Designing a minibinder against a Nudix hydrolase domain

The target was the Nudix hydrolase domain of chloroplastic Nudix hydrolase 27 from Arabidopsis thaliana.

Target sequence: GYRKNVGICLVSPCRKIFTASKIHIPDTWQMPQGGADEGEDLRNAAFRELREETGVTSAEFIAEIPNWLTYDFPREVKDKLNRKWRTSYKGQAQKWFLFKFTGKEEEINLLGDGTAKPEFKVWSWMLPEQVIEHAVYFKRPVYEHVIK

Starting binder, a 72-residue helical miniprotein: MDEEEILRVFREAGFNEKEIRRLPFILQSEVVRRLREISGRISPELYERALAYSRGRQKQAFREEGLDEYLG

One side of the target's site was largely nonpolar, formed by Phe73, Pro74, Val77, Leu81, Trp85 and Phe138 and edged by Lys80 and Lys84. Another was acidic, with Asp37 and Glu38 in a loop and Glu49, Glu52 and Glu53 on a helix. All structures and effects described here were predicted by computation, and none was measured experimentally. Each trial made several changes to the baseline, meaning the best design so far.

Trial 1 combined Gly56Ser, Gln60Glu and Glu69Ile, and the predicted effect on binding was favorable. In the binder's fourth helix, Ser56 rested against target Ala116, and Glu60 formed a salt bridge with target Lys117, which the glutamine had only grazed. In the fifth helix, Glu69 had lain against target Ile25 and Phe138, while Ile69 met Ile25, Thr28 and Val136, mostly nonpolar surroundings that plausibly suited it better. No single change could be credited, and all three entered the baseline.

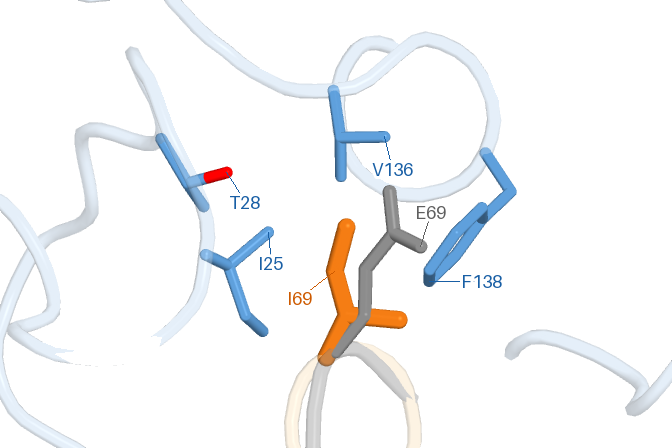
Glu69Ile beside target Ile25, Thr28, Val136 and Phe138, with the old side chain gray, the new one orange and the target's residues blue. Throughout, dashed lines are the polar contacts of just the one model drawn; some don't hold up in repeat predictions, and the text doesn't count them.

Trial 2 made Phe25Trp, Glu65Asp and Leu71Ile. Of the baseline and this variant, the better predicted binder was the baseline, by far. The variant had no reliable docked position. In the baseline, binder Phe25 and Glu65 both leaned on target Lys84 and Trp85, and Leu71 lay against target Arg3 and Phe73. A larger ring, a shorter acid or a chain branched nearer the backbone could each have spoiled a close fit.

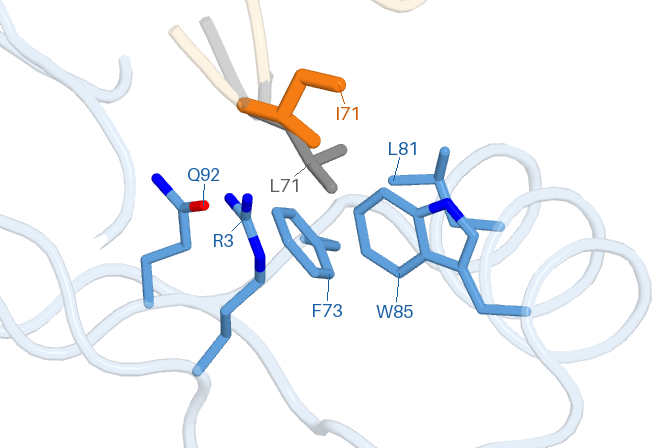
Leu71Ile with target Arg3, Phe73, Leu81, Trp85 and Gln92.

In trial 3, Glu60Arg, Phe62Tyr and Leu67Val were worth a look because they impaired predicted binding. Arg60 replaced the salt bridge to target Lys117 with two neighboring positive charges. Binder Leu67, in the fifth helix, had spanned target Val77, Lys80, Leu81 and Trp85, but the shorter valine reached only Val77. Tyr62 kept the phenylalanine's contacts with target Arg3 and Trp85, so repulsion and lost packing were the likelier causes.

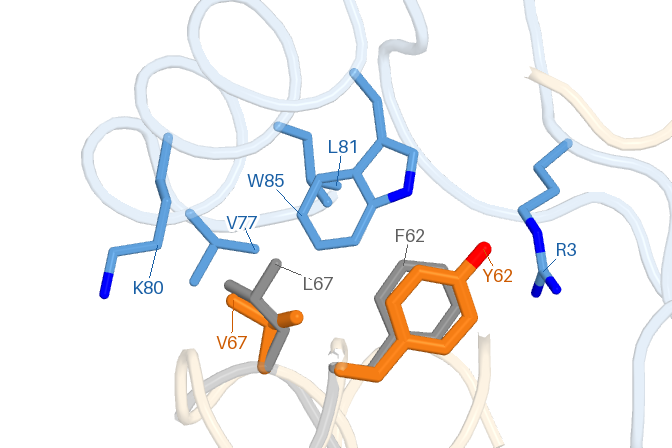
Leu67Val and Phe62Tyr with target Arg3, Val77, Lys80, Leu81 and Trp85.

In trial 4, Phe25His, Leu67Phe and Leu71Ala rendered the binder far less sticky toward the target in the model, which could not place it with confidence. All three positions had faced the target's nonpolar side. Histidine was more polar than the ring it replaced, phenylalanine may have crowded the space beside target Val77 and Leu81, and alanine probably left a gap by target Phe73.

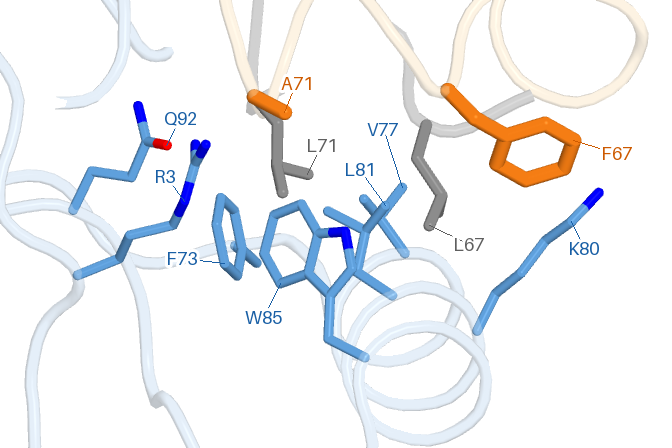
Leu71Ala and Leu67Phe with target Arg3, Phe73, Val77, Lys80, Leu81, Trp85 and Gln92.

Where Gln28Lys, Val32Phe and Arg63Ile were made, in trial 5, predicted affinity fell sharply and no dependable complex emerged. Gln28 and Val32, in the binder's third helix, had both contacted target Asp37, the glutamine through a hydrogen bond, while Arg63 had rested on target His24. Lysine beside an aspartate was chemically reasonable, so the bulk of Phe32 or the loss of Arg63 may have mattered more.

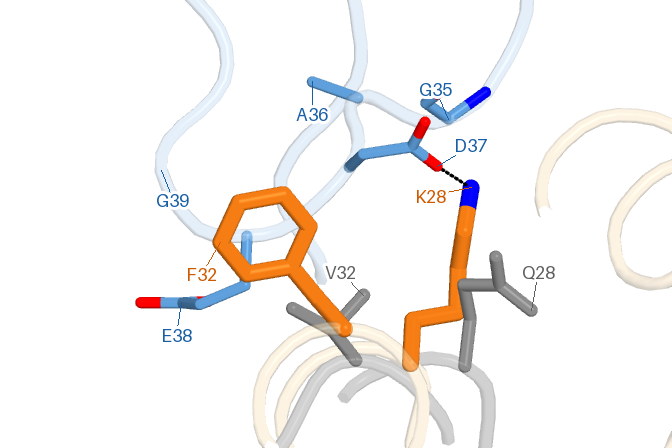
Gln28Lys and Val32Phe beside the target stretch from Gly35 to Gly39, including Asp37 and Glu38.

Trial 6 introduced Val32Glu, Tyr70Leu and Leu71Tyr, whose predicted effect on binding was strongly detrimental. The binder's placement became uncertain. Its Tyr70 had nestled among target Phe73, Pro74, Val77 and Phe138, a broad surface that leucine would probably cover less well. Tyr71 needed more room than the leucine it replaced, and Glu32 would have set an acid next to target Asp37.

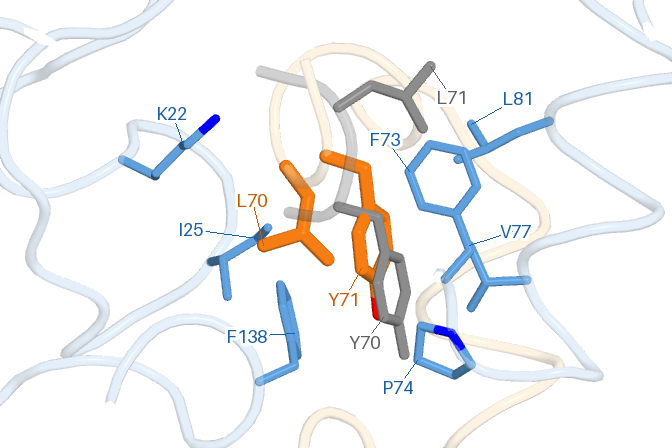
Leu71Tyr and Tyr70Leu with target Lys22, Ile25, Phe73, Pro74, Val77, Leu81 and Phe138.

Trial 7 brought together Gln28Lys, Ser56Trp and Leu71Gln. Between variant and baseline, the baseline was expected to bind much better, and the variant found no convincing position. Tryptophan may not have fitted where the small binder Ser56 met target Ala116, and Gln71 offered a polar amide where leucine had touched target Phe73. The role of Lys28 remained unresolved.

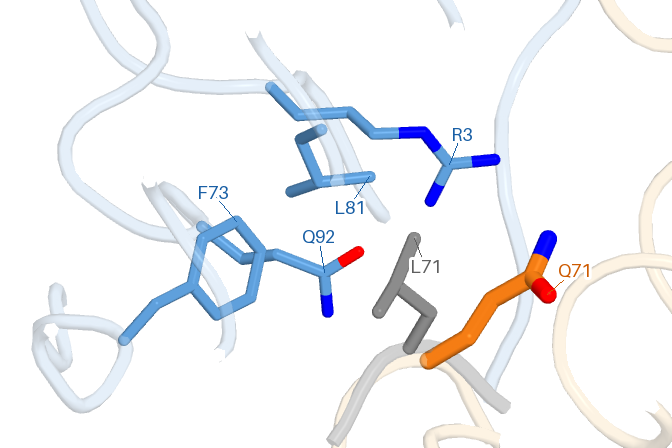
Leu71Gln with target Arg3, Phe73, Leu81 and Gln92.

Arg55Tyr, Phe62Met and Ile69Asp, in trial 8, deserved attention because they severely weakened predicted binding, leaving no trustworthy pose. Arg55, in the binder's fourth helix, had formed salt bridges with target Asp37 and Glu52, which tyrosine could not supply. Methionine removed the ring lying against target Arg3 and Trp85, and Asp69 would have brought a charge up to target Ile25 and Val136. Any of these could have contributed.

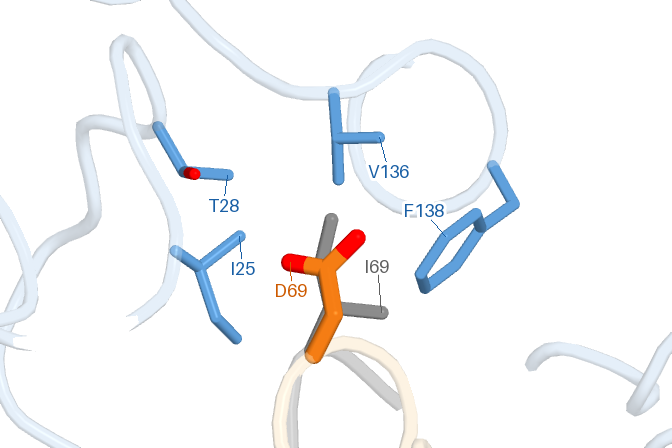
Ile69Asp with target Ile25, Thr28, Val136 and Phe138.

In trial 9, Arg55Leu, Glu60Ile and Arg63Asn made the modelled binder much less sticky, and its docking was unreliable. The two nonpolar substitutions removed the charges that had paired with target Asp37, Glu52 and Lys117, and Asn63 may have been too short to reach target His24. Leaving those charged target residues without partners was a plausible cost.

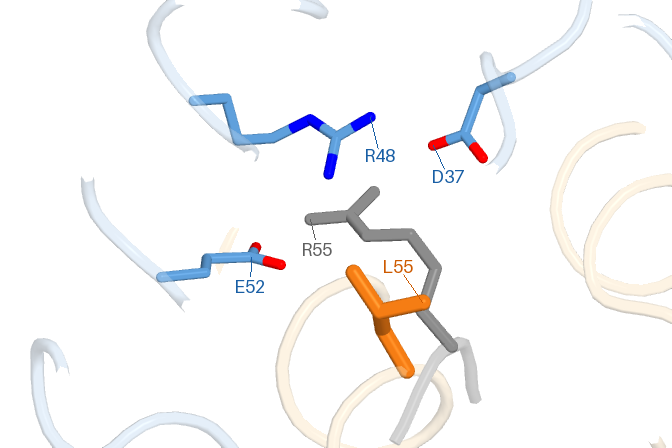
Arg55Leu with target Asp37, Arg48 and Glu52, the variant laid onto the earlier design's pose.

With Val32Ala, Ala52Phe and Arg55Lys in trial 10, computed affinity slipped. Lys55 kept the salt bridge to target Asp37 but lost the one to Glu52, suggesting that arginine's broad, forked tip served two acids better. Ala32 no longer held against Asp37, and binder Gln28 lost its hydrogen bond there too. Phe52 extended the alanine's contact with target Thr115 to Ala116, evidently without making up the difference.

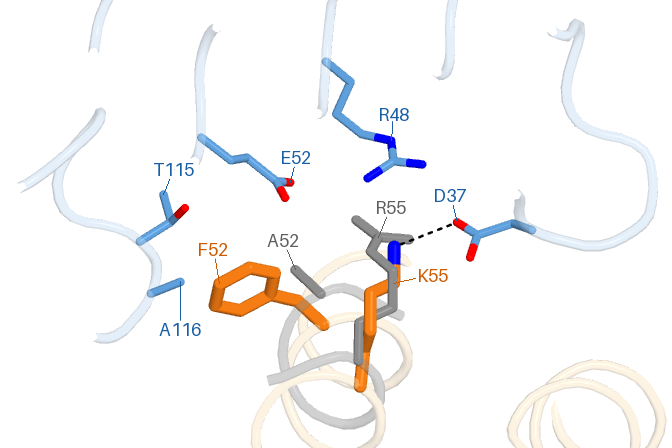
Arg55Lys and Ala52Phe with target Asp37, Arg48, Glu52, Thr115 and Ala116.

The predicted effect of Phe25Tyr, Leu27Tyr and Glu65Lys on binding, in trial 11, was detrimental. Binder Glu65 had formed salt bridges with target Lys80 and Lys84. Lys65 kept only the backbone hydrogen bond to Lys80 and put a like charge near Lys84, a likely penalty. Tyr25 preserved its predecessor's contacts, while Tyr27, in a binder loop, traded packing on target Trp85 and Thr87 for a hydrogen bond to the backbone of Arg86.

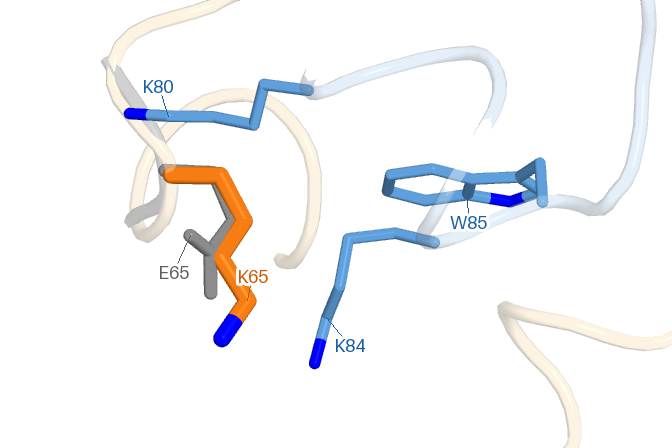
Glu65Lys with target Lys80, Lys84 and Trp85.

Trial 12 set a variant with Phe25His, Ser29Phe and Glu60Ile against the baseline, and the better predicted binder was the baseline. His25 still lay on target Lys84 and Trp85, though with a smaller, more polar ring. Ile60 touched target Lys117 but could not form the salt bridge. Phe29 settled against target Glu38, which serine had hardly reached, but an acid was probably a poor partner for a nonpolar ring.

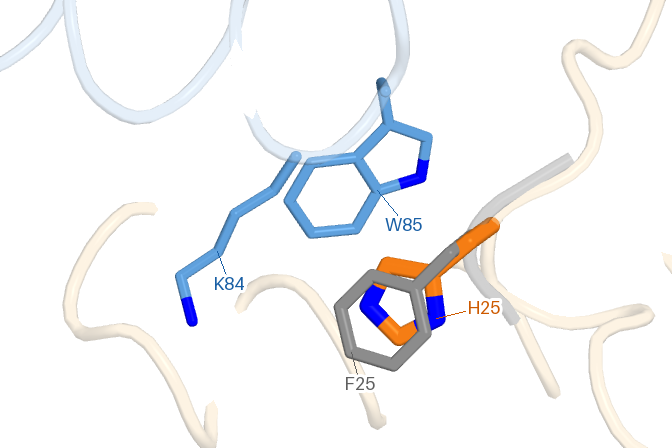
Phe25His with target Lys84 and Trp85.

Trial 13, with Leu27Ile, Lys59Phe and Leu71Pro, merited a look because predicted binding was greatly impaired. No credible complex formed. Lys59, in the binder's fourth helix, had paired with target Glu49 and Glu53, and phenylalanine could not balance those charges. Proline may have distorted the fifth helix where Leu71's backbone had bonded to target Arg3. Ile27, replacing a leucine against target Trp85 and Thr87, was chemically the mildest change.

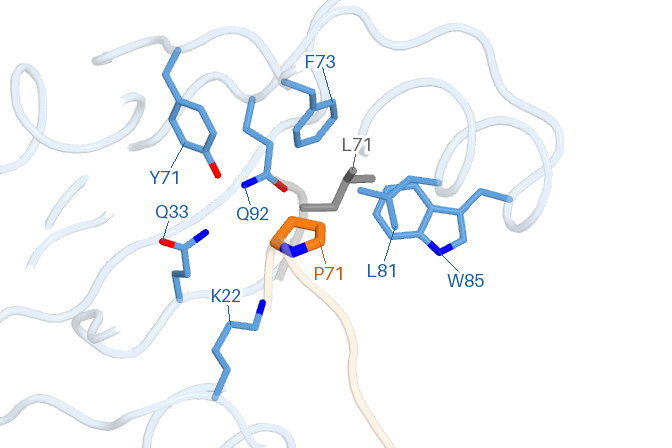
Leu71Pro with target Lys22, Gln33, Tyr71, Phe73, Leu81, Trp85 and Gln92.

In trial 14, Gln28Arg and Gly72Asn rendered the binder stickier toward the target in the model. Arg28 turned a hydrogen bond with target Asp37 into a salt bridge, a plausible source of the gain. Lysine here had appeared only in poor variants, though always alongside other disruptive candidates. Asn72, at the binder's end, kept glycine's backbone hydrogen bond to target Gln30. Elsewhere, binder Ile69 gained contact with target Phe138 and Leu71 with target Leu81, while Leu27 drifted off the target. Both changes joined the baseline.

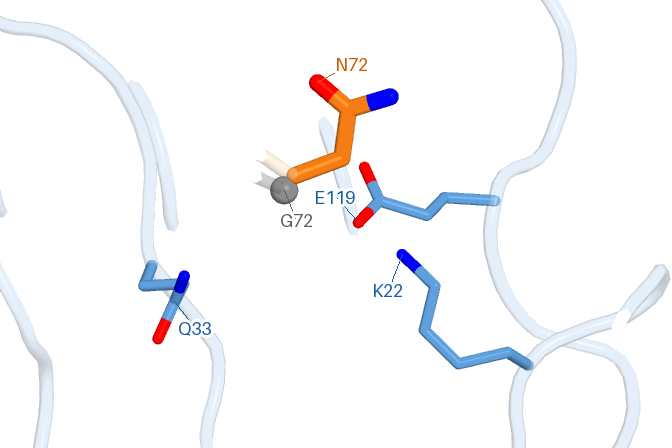
Gly72Asn with target Lys22, Gln33 and Glu119.

Where Phe25Arg and Arg36Pro were made, in trial 15, predicted affinity dropped steeply. Neither new residue held a lasting contact with the target. Arg25 gave up the ring's packing on target Lys84 and Trp85 and may have been repelled by the lysine. Binder Arg36 had only brushed target Glu38, so any harm from proline more likely came from disturbing the third helix.

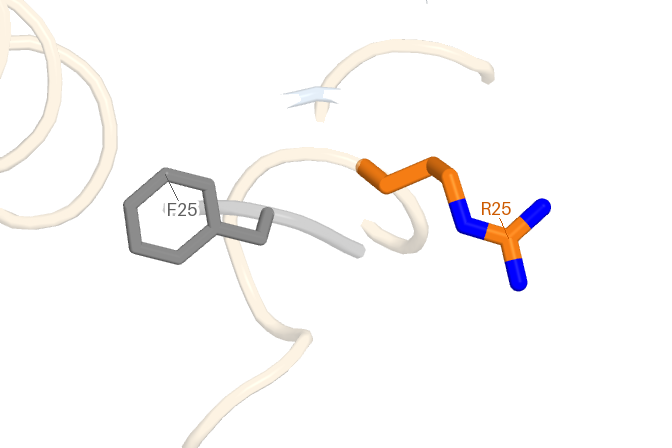
Phe25Arg, with the old binder laid onto the new pose and no target residue close enough to be drawn.

Trial 16 applied Phe25Tyr, Arg49Lys and Leu71Ile, with a strongly detrimental predicted effect on binding. Tyr25 kept target Trp85 but lost Lys84, and Lys49 gave up a faint contact with target Gly114 and Thr115. Ile71 retained packing on target Arg3, Phe73 and Leu81 and added Gln92, but lost the backbone hydrogen bond to Arg3. Binder Lys59 also lost a salt bridge to target Glu119. These modest shifts did not fully explain so large a decline.

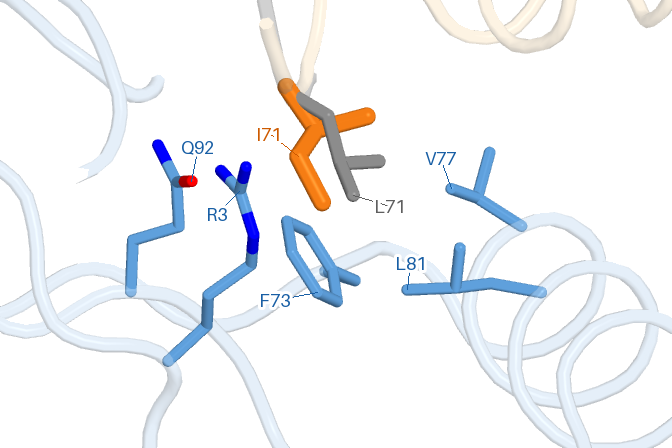
Leu71Ile with target Arg3, Phe73, Val77, Leu81 and Gln92.

Trial 17 carried Arg22Asp, Pro24Tyr and Glu65Asp, and of the two designs the baseline was predicted to bind far better. Asp65 still paired with target Lys84 and hydrogen-bonded to Trp85, but lost the salt bridge to Lys80, presumably for lack of reach. Tyr24, in the binder's second helix, lay against target Trp85 but lacked the backbone hydrogen bond that Pro24 had made to it. Binder position 22 stayed clear of the target throughout.

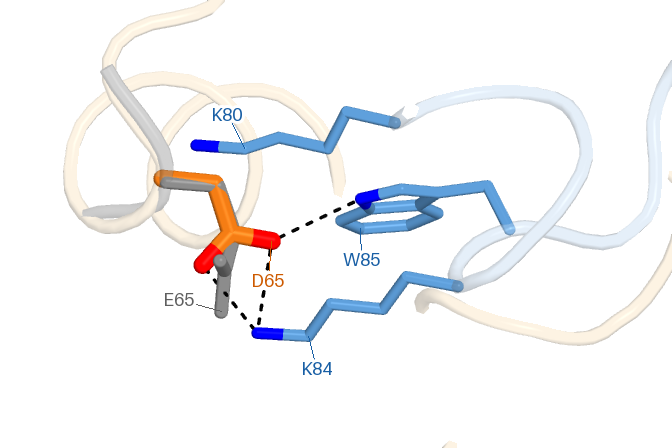
Glu65Asp with target Lys80, Lys84 and Trp85.

In trial 18, Val9Ala, Pro24Gly and Leu27Pro were worth a look because they improved predicted binding. Gly24 kept the backbone hydrogen bond to target Trp85, Pro27 came just within reach of that residue, and position 9, in the binder's first helix, remained away from the target. The contacts did not explain the gain, which may have reflected the binder's own backbone shape. All three changes were carried forward.

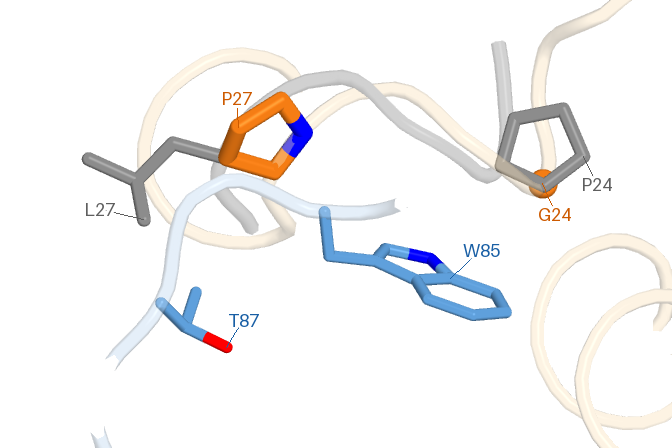
Pro24Gly and Leu27Pro with target Trp85 and Thr87.

In trial 19, Lys59Leu, Arg63Lys and Asp68Asn left the modelled binder far less sticky toward the target. Leu59 lost the salt bridges to target Glu49, Glu53 and Glu119, and Lys63 only skimmed target His24. Asn68 replaced a repulsion from target Glu119 with a hydrogen bond, but gave up the salt bridge to target Lys22 and packing on Ile25. The lost charge pairs probably outweighed that relief.

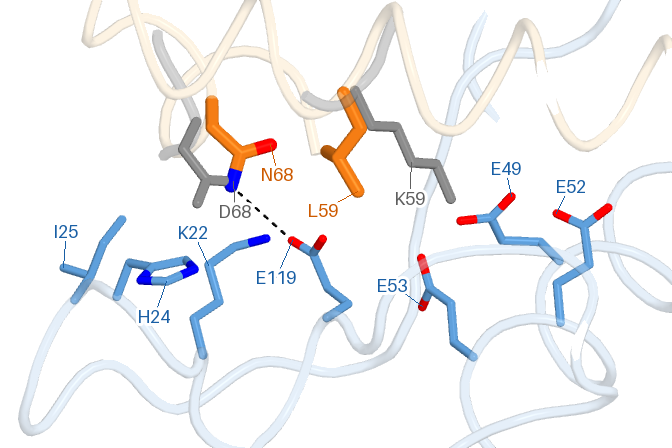
Asp68Asn and Lys59Leu with target Lys22, His24, Ile25, Glu49, Glu52, Glu53 and Glu119.

The best design overall came from trial 18 and carried Val9Ala, Pro24Gly, Leu27Pro, Gln28Arg, Gly56Ser, Gln60Glu, Glu69Ile and Gly72Asn. It was predicted to bind far better than the starting binder, with a confidently modelled interface.

Final sequence: MDEEEILRAFREAGFNEKEIRRLGFIPRSEVVRRLREISGRISPELYERALAYSRSRQKEAFREEGLDIYLN

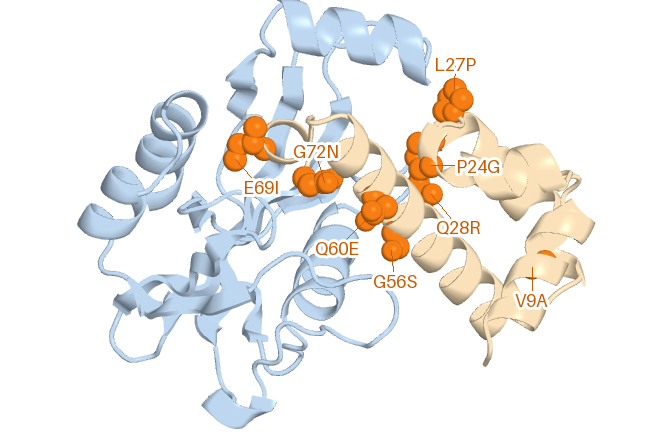
The whole final complex, with the target pale blue, the binder pale orange and the side chains that differ from the start as orange spheres.

Because changes always came in groups, the lessons for individual positions were inferences. On the target's nonpolar side, the predictions favored binder Phe25 and Phe62 against Trp85, and Leu67, Ile69, Tyr70 and Leu71 across the surface running from Leu81 and Phe73 to Phe138 and Ile25. Shape seemed to matter as well as hydrophobicity, since every variant that replaced Phe25 or Leu71 fared worse, even with a close relative.

Around that surface, the predictions favored complementary charges with enough reach. Binder Arg28 and Arg55 served target Asp37, with Arg55 also reaching Glu52, and binder Lys59 served target Glu49, Glu53 and Glu119. Binder Glu65 spanned target Lys80 and Lys84, and Asp68 paired with target Lys22. Glu60 was also favored near target Lys117, although that salt bridge did not persist in the final model. Val32, Ser56 and Arg63 were best kept for their fit against target Asp37, Ala116 and His24, respectively. The things to avoid were like charges beside the target's lysines, nonpolar replacements for Arg55 or Lys59, shorter side chains at binder positions 65 and 67, and polar or differently shaped residues in the nonpolar contacts of the fifth helix.